Fitting a Helical Minibinder to a Ruminococcus DUF4375 Protein

A tryptophan, the last residue in its chain, sits in a binding site otherwise rich in aspartate and glutamate. The site belongs to our target, a DUF4375 domain-containing protein from Ruminococcus, and an 86-residue minibinder lies against it with two helices.

Target sequence: MNSIWNDYKEDLLEKEYLDAEEIFIAVFSETYRHTSPNAKLFTDLYNWYTCGIEDGMYQFFEFEYRTIDSLSDLGRVVKTYLGDSAYDCFQKCITTLMPLVYSDSPDSAAIDEISESMDAFFTKNEKALLHGIKIYLLEEGDKIAAEIGW

Starting binder: SLEERRLKSEIRRFRLEVKIEAAALLRAQFRRDVAASGGDDERAHLRTFRQRLREFLRRVRRVQRAGATIESLERVREEFREEMRQ

A model of the two together, with the target as the first chain:
């Protein structure tokens, strides 16, 4: 039994707000080295969220190469746990931002403009998005922890 | 520019690696502390682990807000490595 994860899980059950960075770094940071589906899926969700709120959404696509197929499971998680507005933002990432970032001749101004418009969504909706991540971890966290040997 | 964005992405990646390493060091220390106490003080050791991790993450966030570079992040990493050596 992973005592570190269990201690955080108690906080998730008792507290409205969670520090997703602390939980990811403390418990799930080893998922970067795993190819297992649930571990990878959480890493992608964490990176999508943190790129959106802190770093600029274009960085999500520069962190590793993405395809529509490679993002289908993440899209389902975003829709299910983070809601329809977050899913619309996610779809905009795929349809407008991803092709610009992967272009042979990237349009820097267009990339900056689209990424900045997405920053506002994340800042405005931070509490709701973190609540969705909390629910996801309550439902899937044990499975993820087991995959990374916790 | 393209080069500026790629540098920002590289800095983000390194910032994450610094945090991952710190957590690994703190997890190792937690395991040693629990083993040394025979498991009796595990709750206290968990509290210490979480407190030290939160303090470290705040240090990284301060560097990020001040305009993180590879050099400033490497400095935070080395300072923490030294703290963990005691």
């Amino acid at each position: 039994m992973n005592s570190i994860w269990n201690d955080y899980k108690e906080d998730l059950l008792e507290k409205e707000y969670l520090d997703a960075e602390e939980i990811f770094i403390a418990v799930f940071s080893e998922t970067y080295r795993h190819t297992s589906p649930n571990a990878k899926l959480f890493t992608d969700l964490y990176n999508w969220y943190t790129c959106g709120i802190e770093d600029g959404m274009y960085q999500f696509f520069e962190f590793e190469y993405r395809t529509i197929d490679s993002l289908s499971d993440l899209g389902r998680v975003v829709k299910t746990y983070l809601g329809d507005s977050a899913y619309d933002c996610f779809q905009k990432c795929i349809t407008t931002l991803m092709p610009l970032v992967y272009s042979d001749s990237p349009d820097s101004a267009a990339i900056d403009e689209i990424s900045e418009s997405m920053d506002a969504f994340f800042t405005k909706n931070e509490k709701a998005l973190l609540h969705g991540i909390k629910i996801y971890l309550l439902e899937e966290g044990d499975k993820i922890a087991a995959e990374i040997g916790w | 520019s393209l080069e500026e964005r790629r540098l920002k992405s590289e800095i983000r990646r390194f910032r994450l690696e610094v945090k991952i390493e710190a957590a690994a060091l703190l997890r190792a220390q937690f395991r040693r502390d629990v083993a040394a106490s025979g498991g009796d003080d595990e709750r206290a050791h968990l509290r210490t682990f979480r407190q030290r991790l939160r303090e470290f993450l705040r240090r990284v966030r301060r560097v990020q807000r001040a305009g993180a570079t590879i050099e400033s992040l490497e400095r935070v990493r080395e300072e923490f490595r030294e703290e963990m050596r005691q």

Every structure and binding effect here comes from computation, with nothing measured at the bench. Each round alters the template, meaning the best design so far. Substitutions are always in the binder, and the residues they contact are the target's.

Round 1. R15L replaces a helix 1 arginine that forms salt bridges with the target's Glu54 and Asp55, and Q64F replaces a helix 2 glutamine that grazes Asp55. The pair is predicted to bind worse, so the template stays. Leu15 has no steady partner, Phe64 still only grazes Asp55, and the binder's Arg12 loses its hydrogen bond to Asn47. This round cannot tell which substitution is responsible.

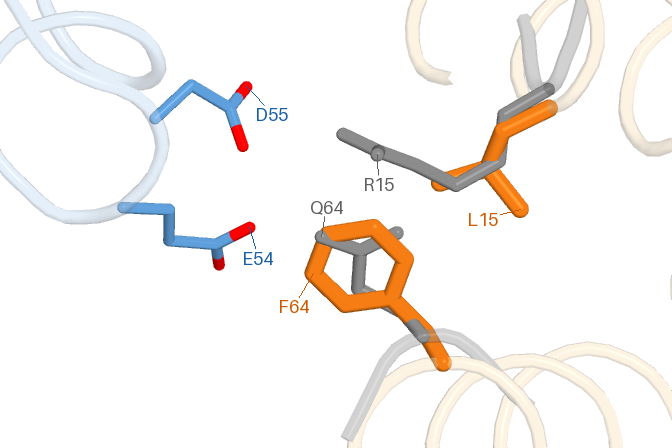
R15L and Q64F near Glu54 and Asp55, with old side chains in gray, new ones in orange and target residues in blue. Dashes in these pictures mark polar contacts in a single prediction; only those that persist from model to model count as bonds in the text.

Round 2. K19Q changes a helix 1 lysine that pairs with Glu21 and rests on Ile25, while L46V shortens a helix 2 leucine lying against Ile4 and Asp7. Predicted affinity is higher, and this becomes the template. Gln19 keeps only the Ile25 contact, and Val46 adds Ser3. The binder's Leu16 trades Tyr32 for Phe24, and its Ile20 gains Phe28. Better seating on these aromatic rings may explain the gain, though neither substitution can claim it alone.

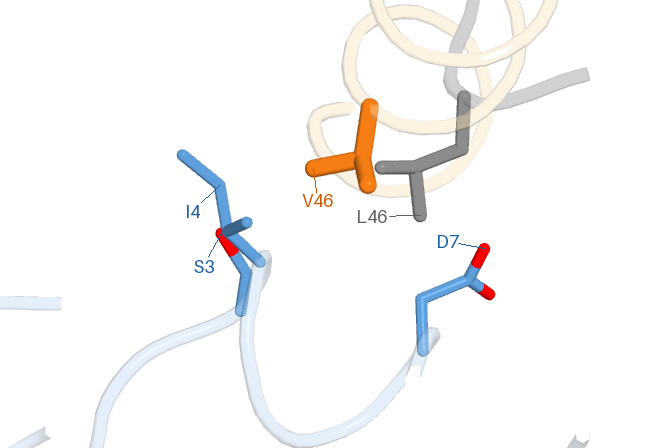
L46V beside the target's Ser3, Ile4 and Asp7.

Round 3. L16K puts a charge where helix 1 meets Phe24 and Phe28, and Q64E alters the glutamine now brushing Glu54. The modelled interaction gets much weaker. Lys16 leaves the rings for a hydrogen bond to Asn47 and a salt bridge with the target's Glu64, while the binder's new glutamate finds no partner. Lost hydrophobic packing is a likely cost, but the added acid could also contribute.

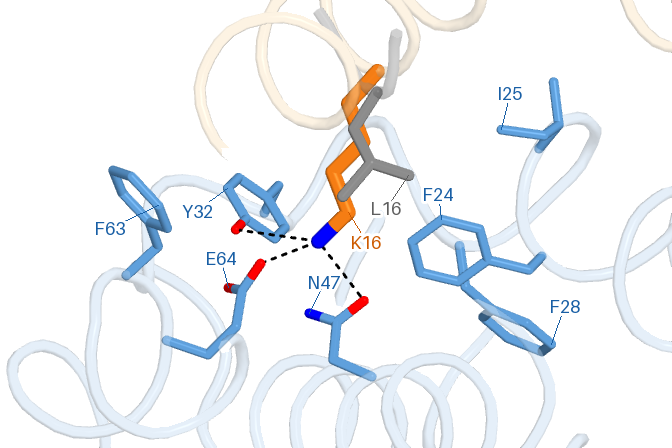
L16K among target residues including Phe24, Phe28, Asn47 and Glu64.

Round 4. R15K swaps the arginine paired with Asp55 for another positive residue. Predicted affinity is about the same, and the template is kept. Lys15 makes no lasting contact, which suggests that this salt bridge adds little.

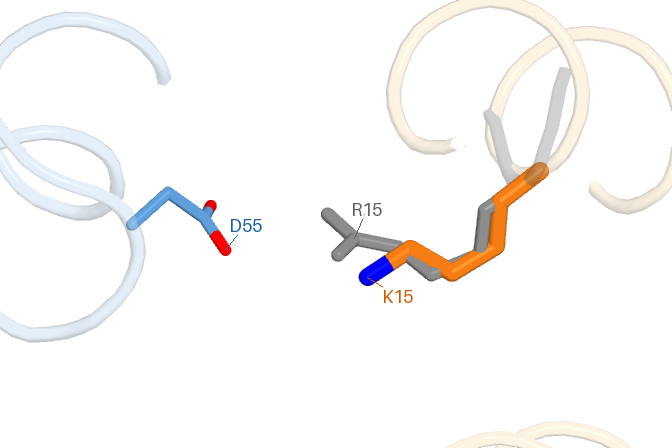
R15K next to the target's Asp55.

Round 5. R15H revisits the partner of Asp55, and R47D reverses the charge of a helix 2 arginine that bridges to Asp7 and Glu10. Together they are expected to reduce affinity. His15 holds on to nothing, and Asp47 sits close to the target's Asp7. Repulsion between these aspartates is a plausible cause, although it is not tested separately.

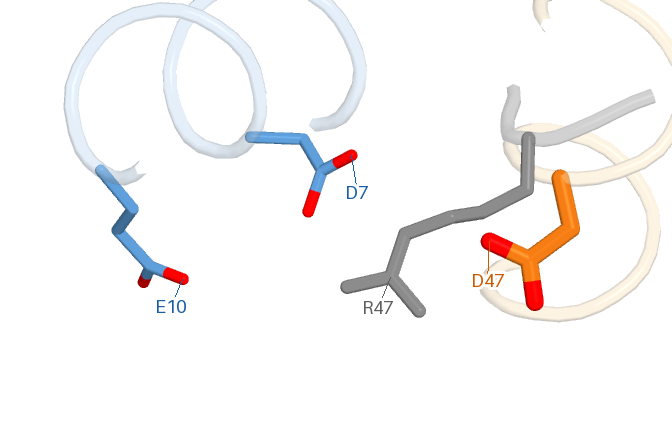
R47D with the target's Asp7 and Glu10.

Round 6. R50Y replaces a helix 2 arginine that forms salt bridges with Asp7, Asp11 and Glu22, hydrogen bonds to the Asp7 backbone and lies against Tyr8. This design is predicted to bind far worse. Of those contacts, Tyr50 keeps only Tyr8. Arginine's broad, positive guanidinium group can serve several carboxylates at once, and a neutral ring probably leaves this acidic cluster uncompensated.

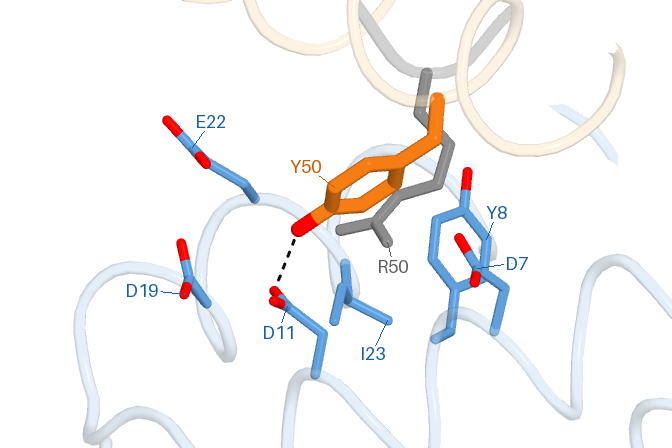
R50Y amid target residues including Asp7, Tyr8, Asp11 and Glu22.

Round 7. K8L changes a helix 1 lysine that just reaches Tyr58 and Gln59, and R50N puts a small amide in place of the arginine in the acidic cluster. Predicted affinity is much lower. Leu8 stays as marginal as the lysine, while Asn50 hydrogen bonds to Asp7 and touches Tyr8 but cannot form salt bridges. Given round 6, position 50 is the likelier cause.

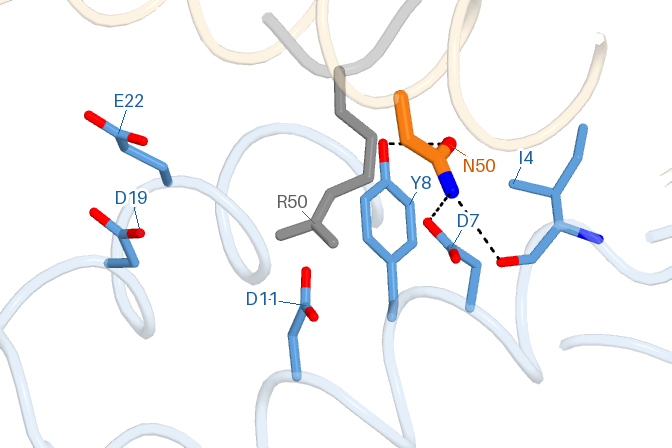
R50N near the target's Asp7, Tyr8, Asp11 and Glu22.

Round 8. R43S and R61K replace helix 2 arginines that pair with Glu10 and Glu21, respectively. The modelled interaction gets weaker. Lys61 preserves its salt bridge, but Ser43 has no stable contact, and the binder's Arg47 lets go of Asp7. Suspicion therefore falls on the charge lost at position 43.

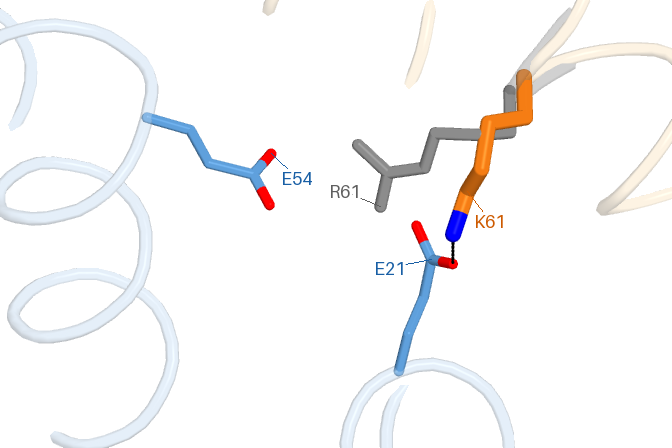
R61K with the target's Glu21 and Glu54.

Round 9. R54F removes a helix 2 arginine that lies along Glu22 and pairs with its charge, and Q64V removes the glutamine skimming Glu54. The result is predicted to bind worse. Phe54 hardly reaches Glu22, and Val64 has no steady partner. A ring is probably a poor exchange for that salt bridge, though the valine may share the blame.

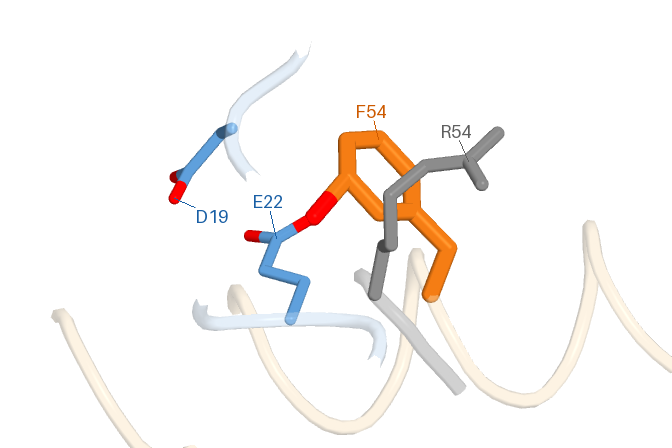
R54F near the target's Asp19 and Glu22.

Round 10. R27L replaces a helix 1 arginine that hydrogen bonds to Ser29 and both packs and pairs with Glu30. The substitution is expected to enhance affinity, and it joins the template. Leu27 keeps only the packing against Glu30. Elsewhere the binder's Leu2 reaches Pro106 and its Ala23 meets Ile25, although its Arg31 approaches the like-charged Arg33 and helix 2 loses touch with Ser3. The shorter, neutral side chain may let helix 1 settle more comfortably.

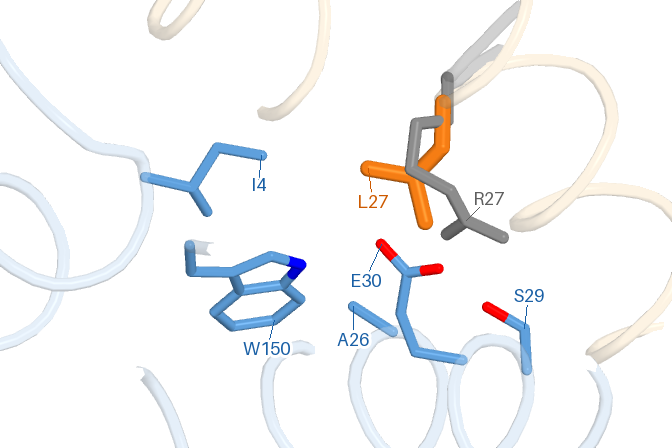
R27L with the target's Ile4, Ala26, Ser29, Glu30 and Trp150.

Round 11. R47F puts a ring in place of the arginine that leans on Asp7 and forms a salt bridge with it. Predicted affinity hardly moves, so the round 10 template stands. Phe47 makes no persistent contact. The salt bridge seems dispensable, which favors repulsion over lost attraction as the explanation for round 5.

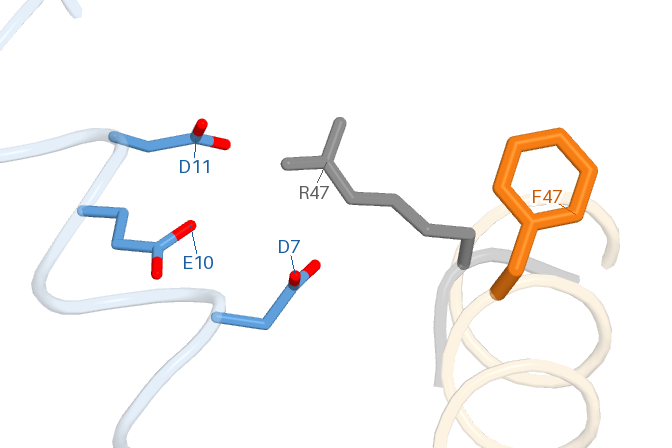
R47F near the target's Asp7, Glu10 and Asp11.

Round 12. R5Q replaces a helix 1 arginine that packs against Tyr58, Ser108 and Ile111, hydrogen bonds to Ser108 and pairs with Asp112. The design is predicted to bind about as well as the template, which is retained. Gln5 touches only Tyr58, and the contacts do not explain why losing so much costs so little.

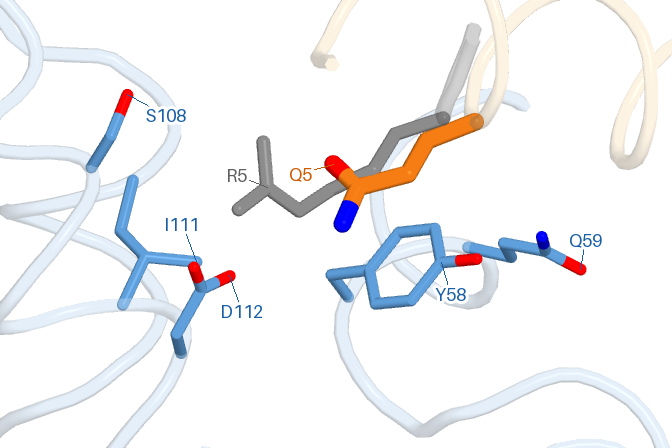
R5Q with the target's Tyr58, Gln59, Ser108, Ile111 and Asp112.

Round 13. F49Y adds a hydroxyl to a helix 2 ring resting on Ile4, and Q64F again replaces the glutamine at the fringe of Glu54. Predicted affinity is lower. Tyr49 still rests on Ile4, Phe64 has no steady contact, and the binder's Ala23 and Arg61 lose Ile25 and Asp19, respectively. The cause is unclear, though Q64F also appears in round 1.

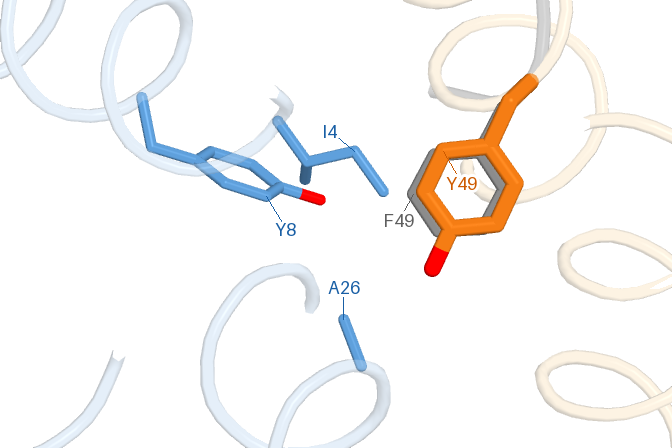
F49Y beside the target's Ile4, Tyr8 and Ala26.

Round 14. R13E reverses a helix 1 arginine that lies on Phe63 and hydrogen bonds to the Glu62 backbone. R61K accompanies it, at an arginine now bridging Asp19 and Glu21. The modelled interaction is essentially unchanged, and neither is adopted. Glu13 keeps Phe63 and finds the target's Arg66, while Lys61 keeps Glu21. That positive neighbor may be why an acid is tolerated here.

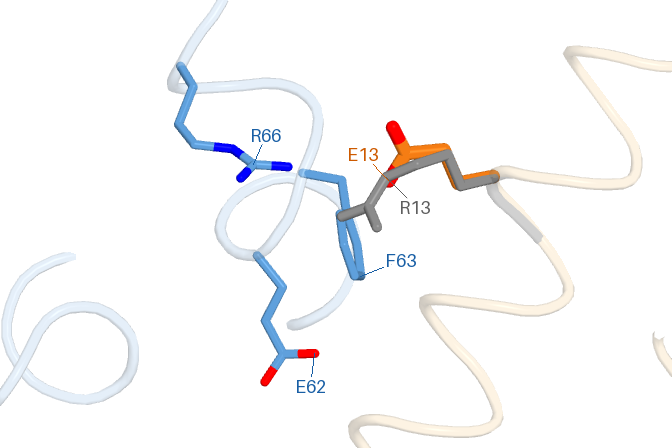
R13E with the target's Glu62, Phe63 and Arg66.

Round 15. F30Y modifies a helix 1 ring against Ile4, and E42D shortens a helix 2 glutamate against Asn2. Little change in affinity is expected, and the template stays. Both new residues keep the same partners, so these conservative swaps probably preserve the fit.

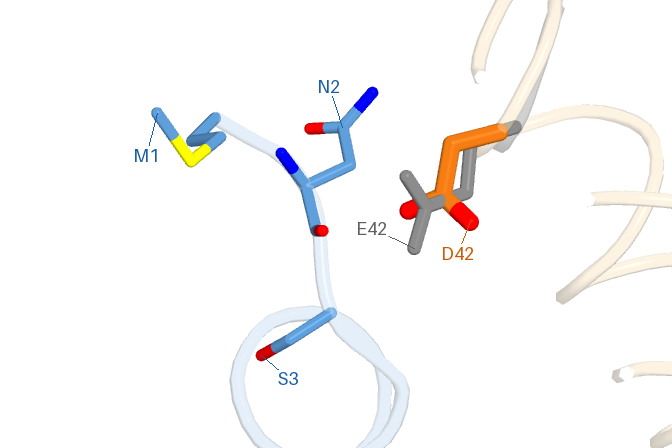
E42D beside the target's Met1, Asn2 and Ser3.

Round 16. R61N takes the charge from the arginine paired with Asp19 and Glu21. Predicted affinity holds level, leaving the template in place. Asn61 merely brushes Glu21, so those salt bridges appear optional. This further implicates R43S in round 8.

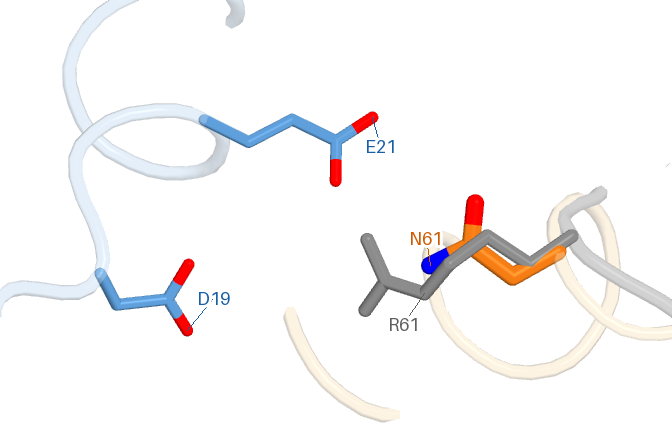
R61N near the target's Asp19 and Glu21.

Round 17. I20V trims a helix 1 isoleucine that sits against Phe28 and Ser29. It is predicted to bind about equally well and is not carried forward. Val20 keeps both partners and also touches Tyr32, suggesting that either branched hydrophobic residue fits.

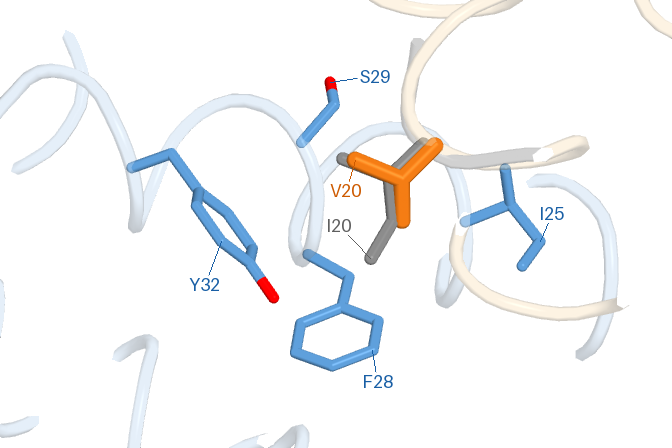
I20V with the target's Ile25, Phe28, Ser29 and Tyr32.

Round 18. R15L, now by itself, replaces the arginine paired with Asp55. The modelled interaction stays much the same, as does the template. Leu15 has no steady contact, again suggesting that the salt bridge is expendable. That points toward Q64F in round 1, although the template was different then.

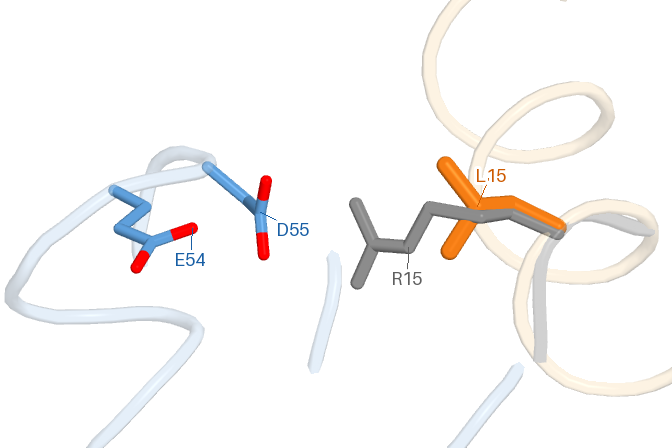
R15L near the target's Glu54 and Asp55.

The best design is the round 10 template, carrying K19Q, L46V and R27L. It is predicted to bind far better than the starting binder, with a confidently modelled interface.

Final binder: SLEERRLKSEIRRFRLEVQIEAAALLLAQFRRDVAASGGDDERAHVRTFRQRLREFLRRVRRVQRAGATIESLERVREEFREEMRQ

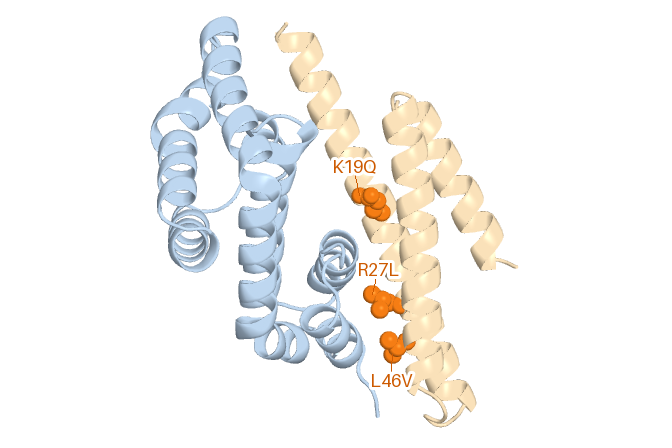
The final complex, with the target in pale blue, the binder in pale orange and side chains that differ from the start as orange spheres.

For this target, the predictions favor positive charge in particular places. The clearest is the binder's Arg50, facing the target's Asp7, Asp11 and Glu22. Arg43 and Arg54 also look worth keeping opposite Glu10 and Glu22, although both were changed only in pairs. The binder's Arg12, which engages Asn47, Thr50 and Asp55, is well connected but untested.

Along helix 1, the predictions favor hydrophobic side chains: leucine at 16 against the target's Phe24 and Phe63, isoleucine or valine at 20 against Phe28, and leucine at 27 against Glu30. Gln19 on the target's Ile25 and Val46 on its Ile4 are favored as a pair. Binder positions 5, 15, 47 and 61 can each give up their charge with little predicted cost.

The changes to avoid are a neutral residue at 50 and, less certainly, a charge at 16 or an acid at 47. Gln64 is also best left alone, since every design that changes it is predicted to bind worse, though it is never changed by itself.